# A nanobody against Shewanella DsrE

A phenylalanine sits beside a tyrosine on a helix of the target, the sulfur reduction protein DsrE from Shewanella. Around this aromatic pair lie alanines, a lysine and loops bearing aspartates.

Target sequence: MKQIAVIFRTAPHRNGKAREGLEFALLAANLDQQVSLIFLDEGIFNLLAAQQPELIGNKDYIASFKAVDFYDIEPVLVAEEALAKFSLTQADLLYPASVSNAASIQQHLQSVDEVLVF

Starting nanobody: QVQLVESGGGVVQTGDSLMLSCTVSGHTSSISSVGWFRQTPRKQREFVAAILWDDSFPIYGNSVKGRFTVSRDNAKNMVYLRMNSLKPEDTAVYFCAVRNRSGKGRSEAERYEYWGQGTQVTVSS

Backbone model:
Amino acid sequence: MKQIAVIFRTAPHRNGKAREGLEFALLAANLDQQVSLIFLDEGIFNLLAAQQPELIGNKDYIASFKAVDFYDIEPVLVAEEALAKFSLTQADLLYPASVSNAASIQQHLQSVDEVLVF
Amino acid sequence: QVQLVESGGGVVQTGDSLMLSCTVSGHTSSISSVGWFRQTPRKQREFVAAILWDDSFPIYGNSVKGRFTVSRDNAKNMVYLRMNSLKPEDTAVYFCAVRNRSGKGRSEAERYEYWGQGTQVTVSS
Repeated sequence: MKQIAVIFRTAPHRNGKAREGLEFALLAANLDQQVSLIFLDEGIFNLLAAQQPELIGNKDYIASFKAVDFYDIEPVLVAEEALAKFSLTQADLLYPASVSNAASIQQHLQSVDEVLVF
Repeated sequence: QVQLVESGGGVVQTGDSLMLSCTVSGHTSSISSVGWFRQTPRKQREFVAAILWDDSFPIYGNSVKGRFTVSRDNAKNMVYLRMNSLKPEDTAVYFCAVRNRSGKGRSEAERYEYWGQGTQVTVSS
């Protein structure tokens, strides 16, 4: 069993990377890998319920986050500094990600076998 | 305890449609999802689709996305798998299974506690 952290740094629909990252995470979890998700910078916008009107395939994004629980993907971390930068709180998020500081995220990343950035 | 009975299997031709049913009975208050799986003699059991129990939200495996639809009749505690555009590679024994809210783990066997007996679907070319 491999431990894989998937980092999201880009907003949805900017260049397709967020969709690729979610698809990779779900595939890896289906193949019995331990997957965690980390949302940094503009990647936190992938967690916002209120973005639905701007997103083509918004239905697919909602499906992906319901699947996160289905596949037991954990932990799901969001950077507190990114939330603060955009004046957001945990209550604004589509998924109840754990708000984490940079040190805790770095410690988690050092504990996994693979890190992928999208 | 939960009991599951699949029905609707049979022999069909390539391109046909078929609908499978899963009757869910017993203690259903702790169910988190009902899943459909399929098994051929030479391969590991493959996830096909699931429906989340609380809101009837569907989740699909990649090999069937766009061709299969899972749905639920809440009044009858029945779950359906509608299979369209069937191909010979869809030939398998199809099982429904129940995942309880306490079910966790890496493998489908660890997540799904109760399984039906299975129904054969055969798609001829």

Every structure and binding change here is computed from modelled interfaces, and none is measured. Numbering runs sequentially along each chain, without an antibody scheme. All mutations are in the binder, and each mutant is compared with the parent, the best design up to that point.

## CDR3 and CDR2 around the aromatic pair

The first mutant changes Arg111 to Lys and Tyr112 to Arg in CDR3. The starting nanobody has no reliable pose, so neither old residue has known partners. Computed against the parent, the pair is negative for binding. The mutant has no dependable placement either, leaving no contacts to explain the drop.

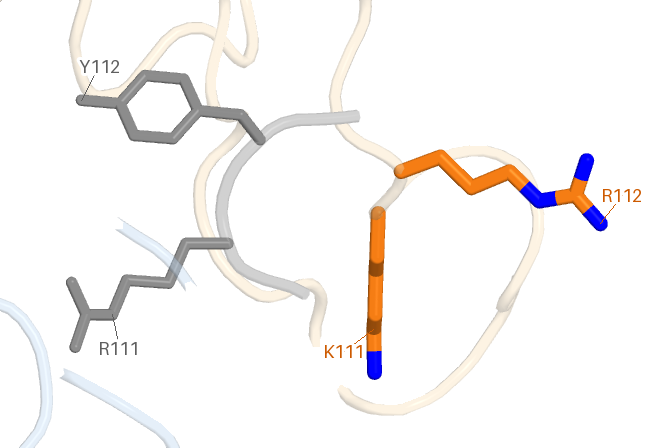
Arg111 to Lys and Tyr112 to Arg, with old side chains gray and new ones orange; target residues, blue in the close-ups, are too distant to appear here. In every panel, a dashed line is a polar contact in that particular model; the text goes by what most predictions agree on, which may be fewer bonds.

The next mutant combines Leu52 to Asn in CDR2 with Gly105 to Pro and Tyr112 to Asn in CDR3, again with no known contacts to start from. Predicted binding after these mutations is weaker. The pose stays unresolved, and the loss cannot be assigned to any one change.

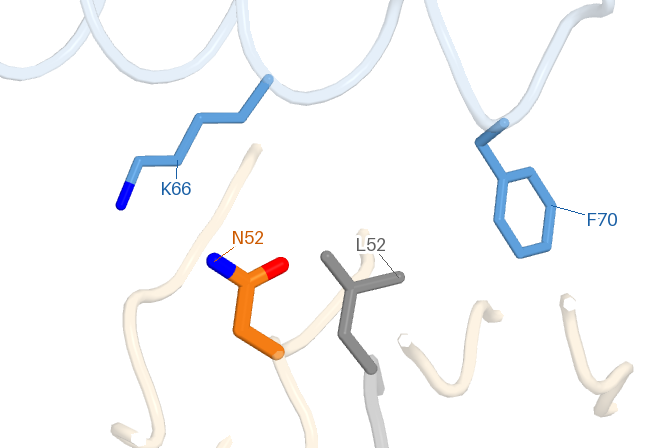
Leu52 to Asn, with target Lys66 and Phe70.

Arg101 to Lys and Tyr112 to Phe follow, both in CDR3 of the same unplaced parent. Together they improve predicted affinity, and this mutant becomes the parent. A pose now emerges in which Phe112 packs against target Phe70, while Lys101 has no lasting partner. Contact between the rings is a plausible source of the gain, though neither mutation is tested alone.

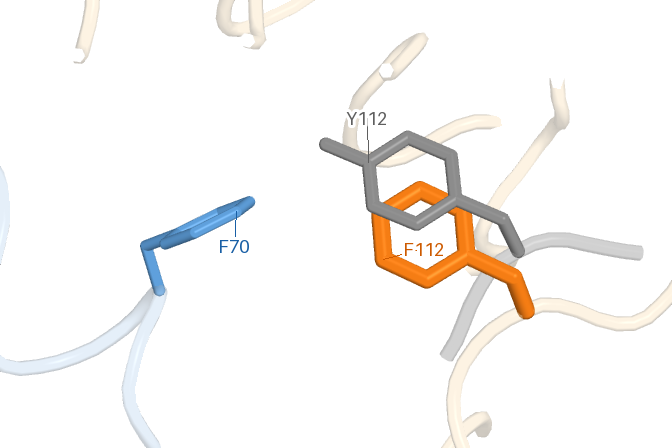
Tyr112 to Phe, with target Phe70.

Phe57 to Leu alters a CDR2 residue that rests on target Ala63 and Lys66. The modelled verdict is a loss, and the pose becomes uncertain. A broad ring probably covers the small alanine and the lysine's hydrocarbon stem better than leucine can.

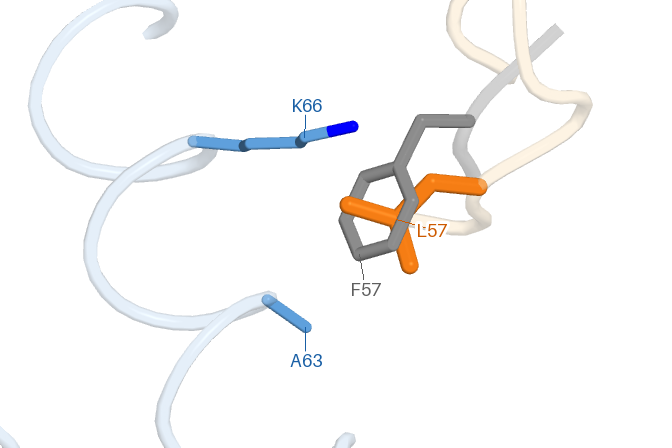
Phe57 to Leu, with target Ala63 and Lys66.

## The pocket and loop beside Asp32

Glu108 to Ile replaces a CDR3 acid that only grazes target Asp32. With this mutation, predicted binding improves greatly, and Ile108 is carried forward. It packs against target Asn30, Phe70 and Tyr71, and its backbone hydrogen-bonds to Asp32. Binder framework residue Asn62 also gains contact with target Leu27. The likely explanation is that isoleucine removes a negative charge near another acid while supplying a nonpolar surface for the aromatic pair.

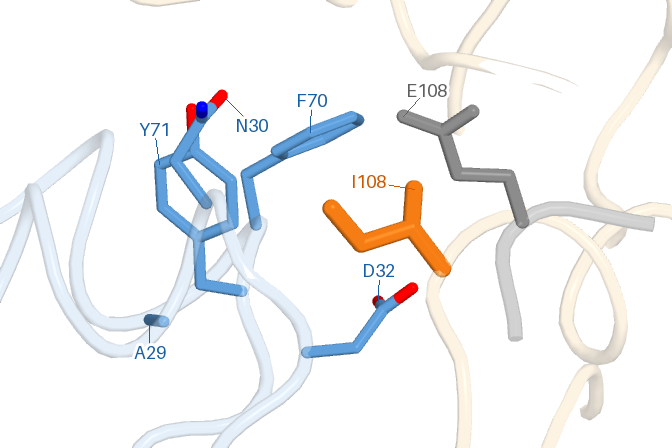
Glu108 to Ile, with target Ala29, Asn30, Asp32, Phe70 and Tyr71.

Ser56 to Asp in CDR2 comes with Ser107 to Thr and Arg111 to Lys in CDR3. Ser56 has no stable partner, and Ser107 lies against target Asp32. Arg111 packs and forms a salt bridge with target Asp72, and hydrogen-bonds to the backbone of target Tyr71. Computed against the parent, the set is about flat for binding and is not kept. Asp56 stays unengaged, Thr107 retains Asp32, and Lys111 preserves the Asp72 contacts without the backbone bond. Binder Ser33 and Leu52 lose touch with target Phe70. Keeping the positive charge may be enough at 111, although opposing effects could cancel.

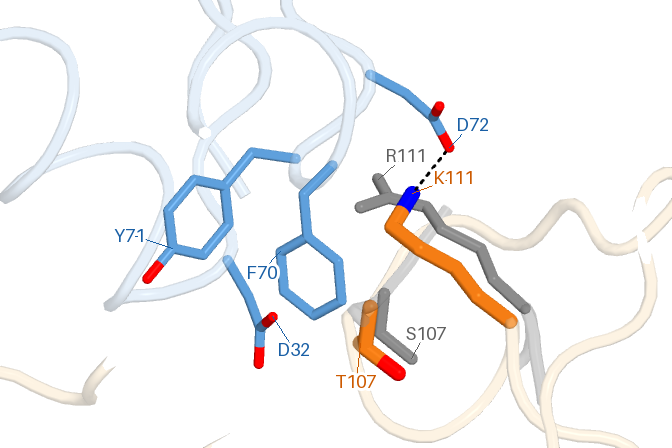
Ser107 to Thr and Arg111 to Lys, with target Asp32, Phe70, Tyr71 and Asp72.

## The helix face and its neighbouring loops

Phe57 to Trp, Ser107 to Thr and Phe112 to Tyr are made together. Phe57 covers target Ala63 and Lys66, Ser107 meets target Asp32, and Phe112 lies on target Phe70. Predicted binding after these mutations is stronger, and all three enter the parent. Trp57 extends its contacts to target Ile62, Thr107 stays on Asp32, and the restored Tyr112 only brushes Phe70. Binder Ser33, Leu52 and Ile108 also lose their packing on Phe70. The larger indole's coverage of the helix is an attractive explanation, but this mutant does not isolate it.

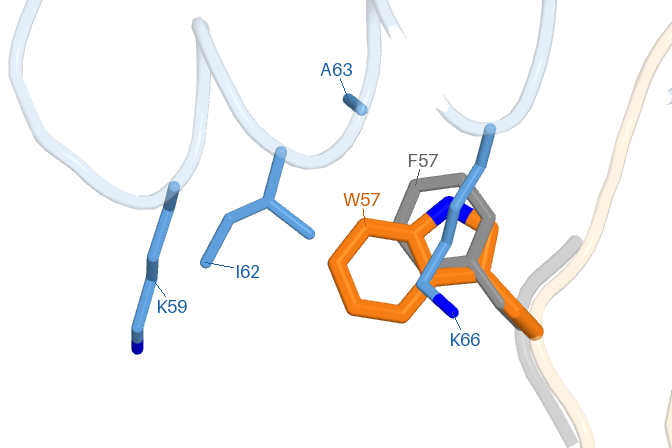
Phe57 to Trp, with target Lys59, Ile62, Ala63 and Lys66.

Ile108 to Gln changes the residue that now packs against target Asn30 and Tyr71 and bonds through its backbone to Asp32. The mutation sharply weakens predicted affinity, and no trustworthy pose remains. Glutamine is uncharged, so removing the original acid is apparently not enough. The pocket seems to favor a compact, nonpolar side chain.

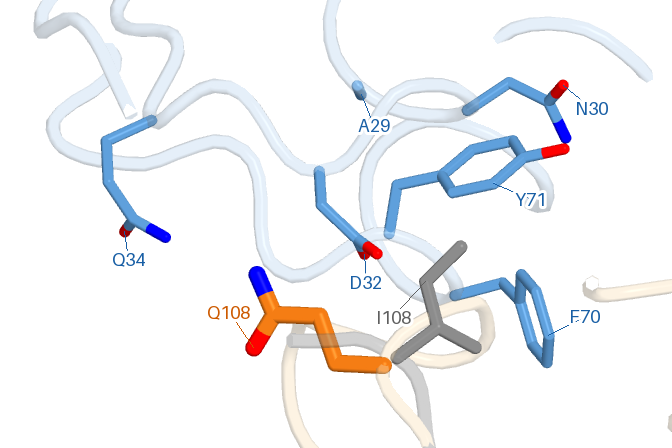
Ile108 to Gln, with target Ala29, Asn30, Asp32, Gln34, Phe70 and Tyr71.

Another mutant joins Ser30 to Asn in CDR1 with Trp57 to Phe and Ile108 to Leu. Ser30 makes no consistent contact, Trp57 spans target Ile62, Ala63 and Lys66, and Ile108 meets target Asn30, Tyr71 and Asp32. The computed verdict is a loss. The binder's new Asn30 remains idle, and Phe57 gives up target Ile62. Leu108 keeps the Asp32 bond and Tyr71 packing but trades target Asn30 for Phe70, while binder Phe47 leaves Tyr71. The smaller ring at 57, the different branching at 108, or both could be responsible.

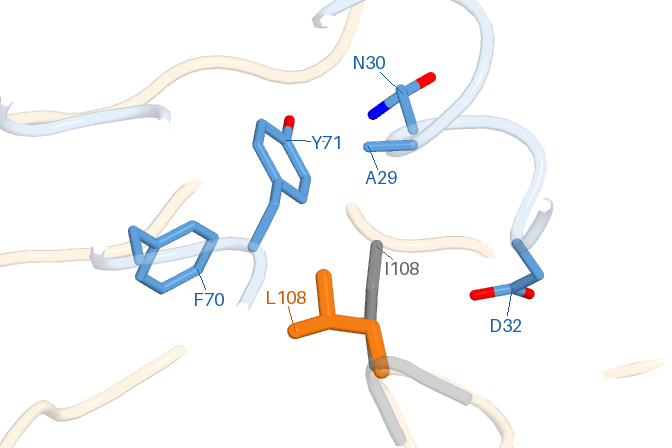
Ile108 to Leu, with target Ala29, Asn30, Asp32, Phe70 and Tyr71.

Arg106 to Lys, Ile108 to Pro and Arg111 to Lys all fall in CDR3. Arg106 touches target Met1, Ile108 sits among target Asn30, Asp32 and Tyr71, and Arg111 engages target Asp72 and the Tyr71 backbone. With these mutations, predicted binding weakens greatly, and the model cannot place the binder with confidence. Proline is the leading suspect, since it constrains the loop and lacks a backbone NH just where the parent bonds to Asp32. Lys111 was tolerated in an earlier combination, but the effects are not separated here.

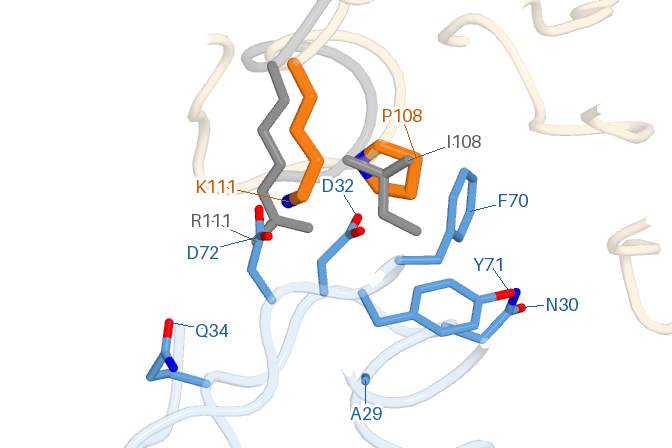
Ile108 to Pro and Arg111 to Lys, with target Ala29, Asn30, Asp32, Gln34, Phe70, Tyr71 and Asp72.

## CDR2 along Lys66 and Ala67

Leu52 to Tyr enlarges a CDR2 side chain that leans on target Lys66. Computed against the parent, it is strongly negative for binding. Yet Tyr52 keeps Lys66, packs on target Phe70, and hydrogen-bonds to target Asp69 and the Phe70 backbone. Binder Ile108 regains Phe70, while binder Asn62 loses target Leu27. These contacts do not readily explain so large a drop. The bulkier ring may shift the binder's seating, and added contacts need not mean a better fit.

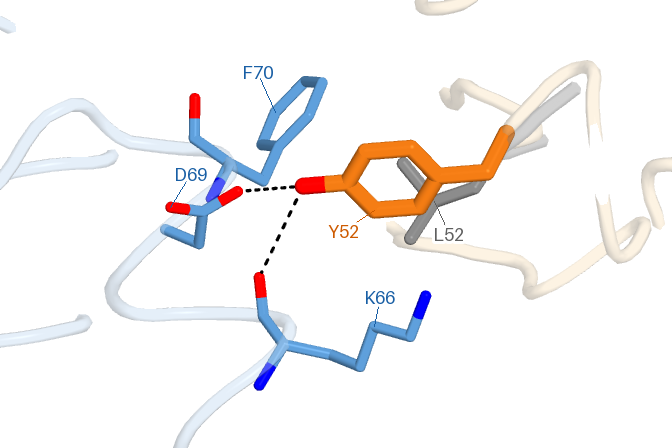
Leu52 to Tyr, with target Lys66, Asp69 and Phe70.

Asp55 to Glu and Ile59 to Val in CDR2 accompany Arg111 to Asn. Asp55 forms a salt bridge with target Lys66, Ile59 packs against target Ala67, Phe70 and Tyr71, and Arg111 holds target Asp72 and the Tyr71 backbone. Predicted binding after these mutations is much weaker, with no reliable pose. Glutamate lengthens the acid, valine shrinks a central nonpolar contact, and asparagine cannot form a salt bridge. Any of these could contribute.

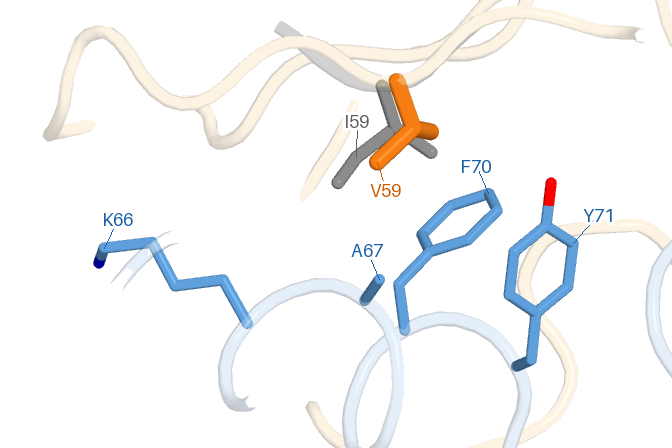
Ile59 to Val, with target Lys66, Ala67, Phe70 and Tyr71.

Leu52 to Tyr and Ile108 to Gln are next combined with Tyr112 to Met. In the parent, Leu52 touches target Lys66, Ile108 meets target Asn30, Asp32 and Tyr71, and Tyr112 skims target Phe70. The combination greatly weakens predicted affinity and leaves the pose in doubt. Tyr52 and Gln108 each cause a large predicted loss alone, so this says little about methionine at 112.

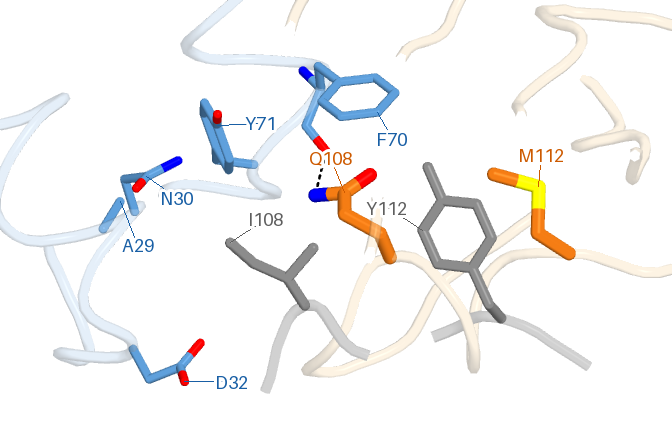
Ile108 to Gln and Tyr112 to Met, with target Ala29, Asn30, Asp32, Phe70 and Tyr71.

Leu52 to Arg, Ile59 to Ser and Arg106 to Met alter contacts with target Lys66, the Ala67–Phe70–Tyr71 patch and Met1, respectively. The modelled verdict is a large loss, again without a settled pose. Arginine would bring positive charge near Lys66, and serine would leave much of the nonpolar patch uncovered. Both are plausible causes, though neither is isolated.

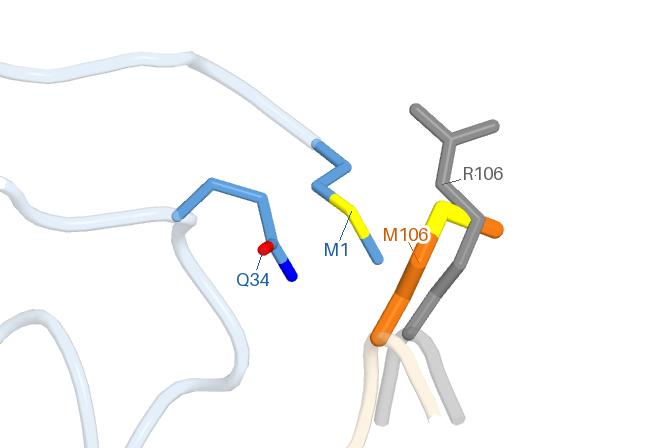
Arg106 to Met, with target Met1 and Gln34.

## CDR3 from Met1 to the aromatic pair

Arg106 to Gln, on its own, removes the charge from the residue lying against target Met1. With this mutation, predicted binding holds roughly steady, and the parent keeps its arginine. Gln106 still packs on Met1, suggesting that this contact needs some side-chain length but no charge.

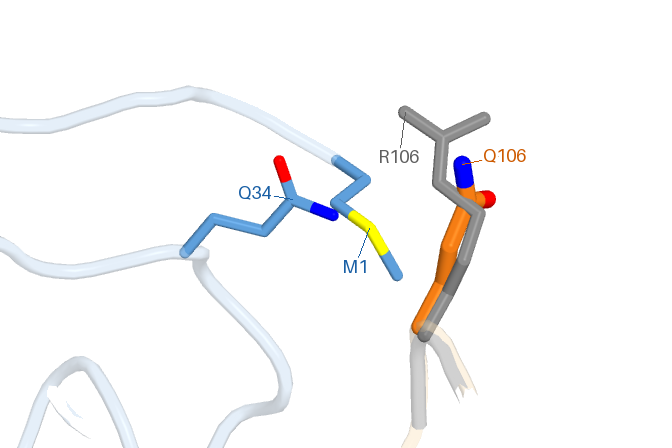
Arg106 to Gln, with target Met1 and Gln34.

Ile108 to Tyr is paired with Tyr112 to Phe. Ile108 packs against target Asn30 and Tyr71 and bonds to Asp32, while Tyr112 makes a glancing contact with target Phe70. Computed against the parent, the pair is strongly negative for binding. Tyr108 keeps the Asp32 bond, packs on both target rings and hydrogen-bonds to the Phe70 backbone, but loses Asn30. Phe112 packs on Phe70. Elsewhere, binder Ile59 loses target Tyr71, binder Asn62 loses target Leu27, and binder Arg106 loses target Met1. Because earlier parents carry Phe112, the likelier cause is an oversized residue at 108 displacing the surrounding interface.

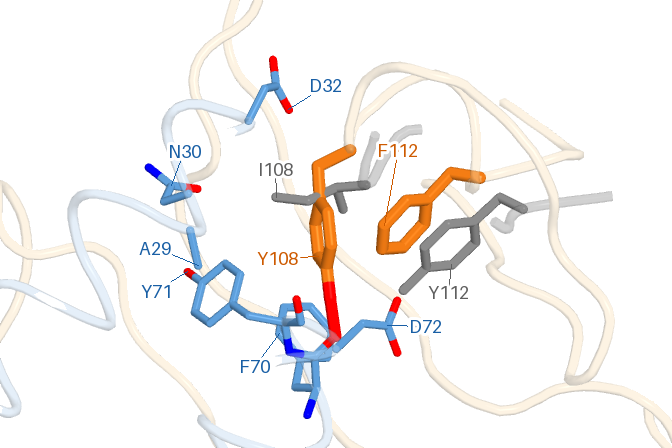
Ile108 to Tyr and Tyr112 to Phe, with target Ala29, Asn30, Asp32, Phe70, Tyr71 and Asp72.

## What this surface asks of a binder

The best design carries Phe57 to Trp, Arg101 to Lys, Ser107 to Thr and Glu108 to Ile, with position 112 back at tyrosine. Its predicted binding is far better than the starting nanobody's, and its modelled interface is confident.

Final nanobody: QVQLVESGGGVVQTGDSLMLSCTVSGHTSSISSVGWFRQTPRKQREFVAAILWDDSWPIYGNSVKGRFTVSRDNAKNMVYLRMNSLKPEDTAVYFCAVRNKSGKGRTIAERYEYWGQGTQVTVSS

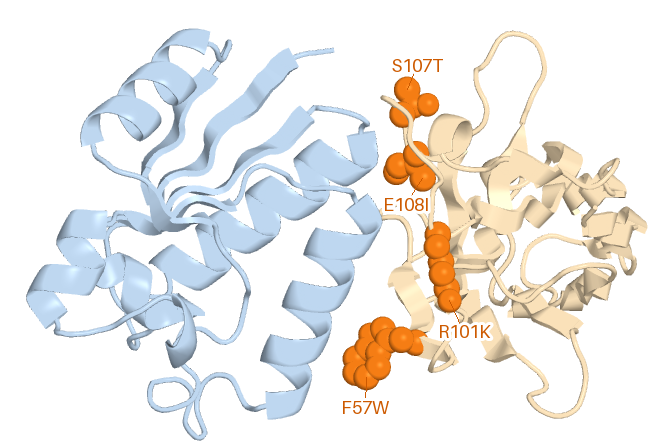
The final complex, with the target pale blue, the binder pale orange and side chains that differ from the start shown as orange spheres.

The predictions favor nonpolar cover for target Phe70 and Tyr71, supplied by binder Phe47, Ala50, Ile59 and Ile108. The evidence is clearest at 108, where isoleucine fits between target Asn30 and Tyr71 while its backbone bonds to Asp32. At binder position 57 they favor a large aromatic over target Ile62, Ala63 and Lys66, and at 52 they prefer leucine to tyrosine.

Complementary charges border this core. Binder Asp55 pairs with target Lys66, and binder Arg99 and Arg111 pair with target Asp72 while bonding to the backbone of the aromatic pair. Binder Asn62 adds contacts with target Leu27 and Asn30. None of these four is tested alone, so keeping them is a cautious choice. Position 106 accepts glutamine, and 111 appears to tolerate lysine.

The predictions argue against glutamate or glutamine at 108, leucine at 57 and tyrosine at 52. Less directly, they disfavor proline or tyrosine at 108 and smaller residues at 59. They favor side chains that fit the existing surface over bulkier ones that gain local hydrogen bonds at the expense of contacts elsewhere.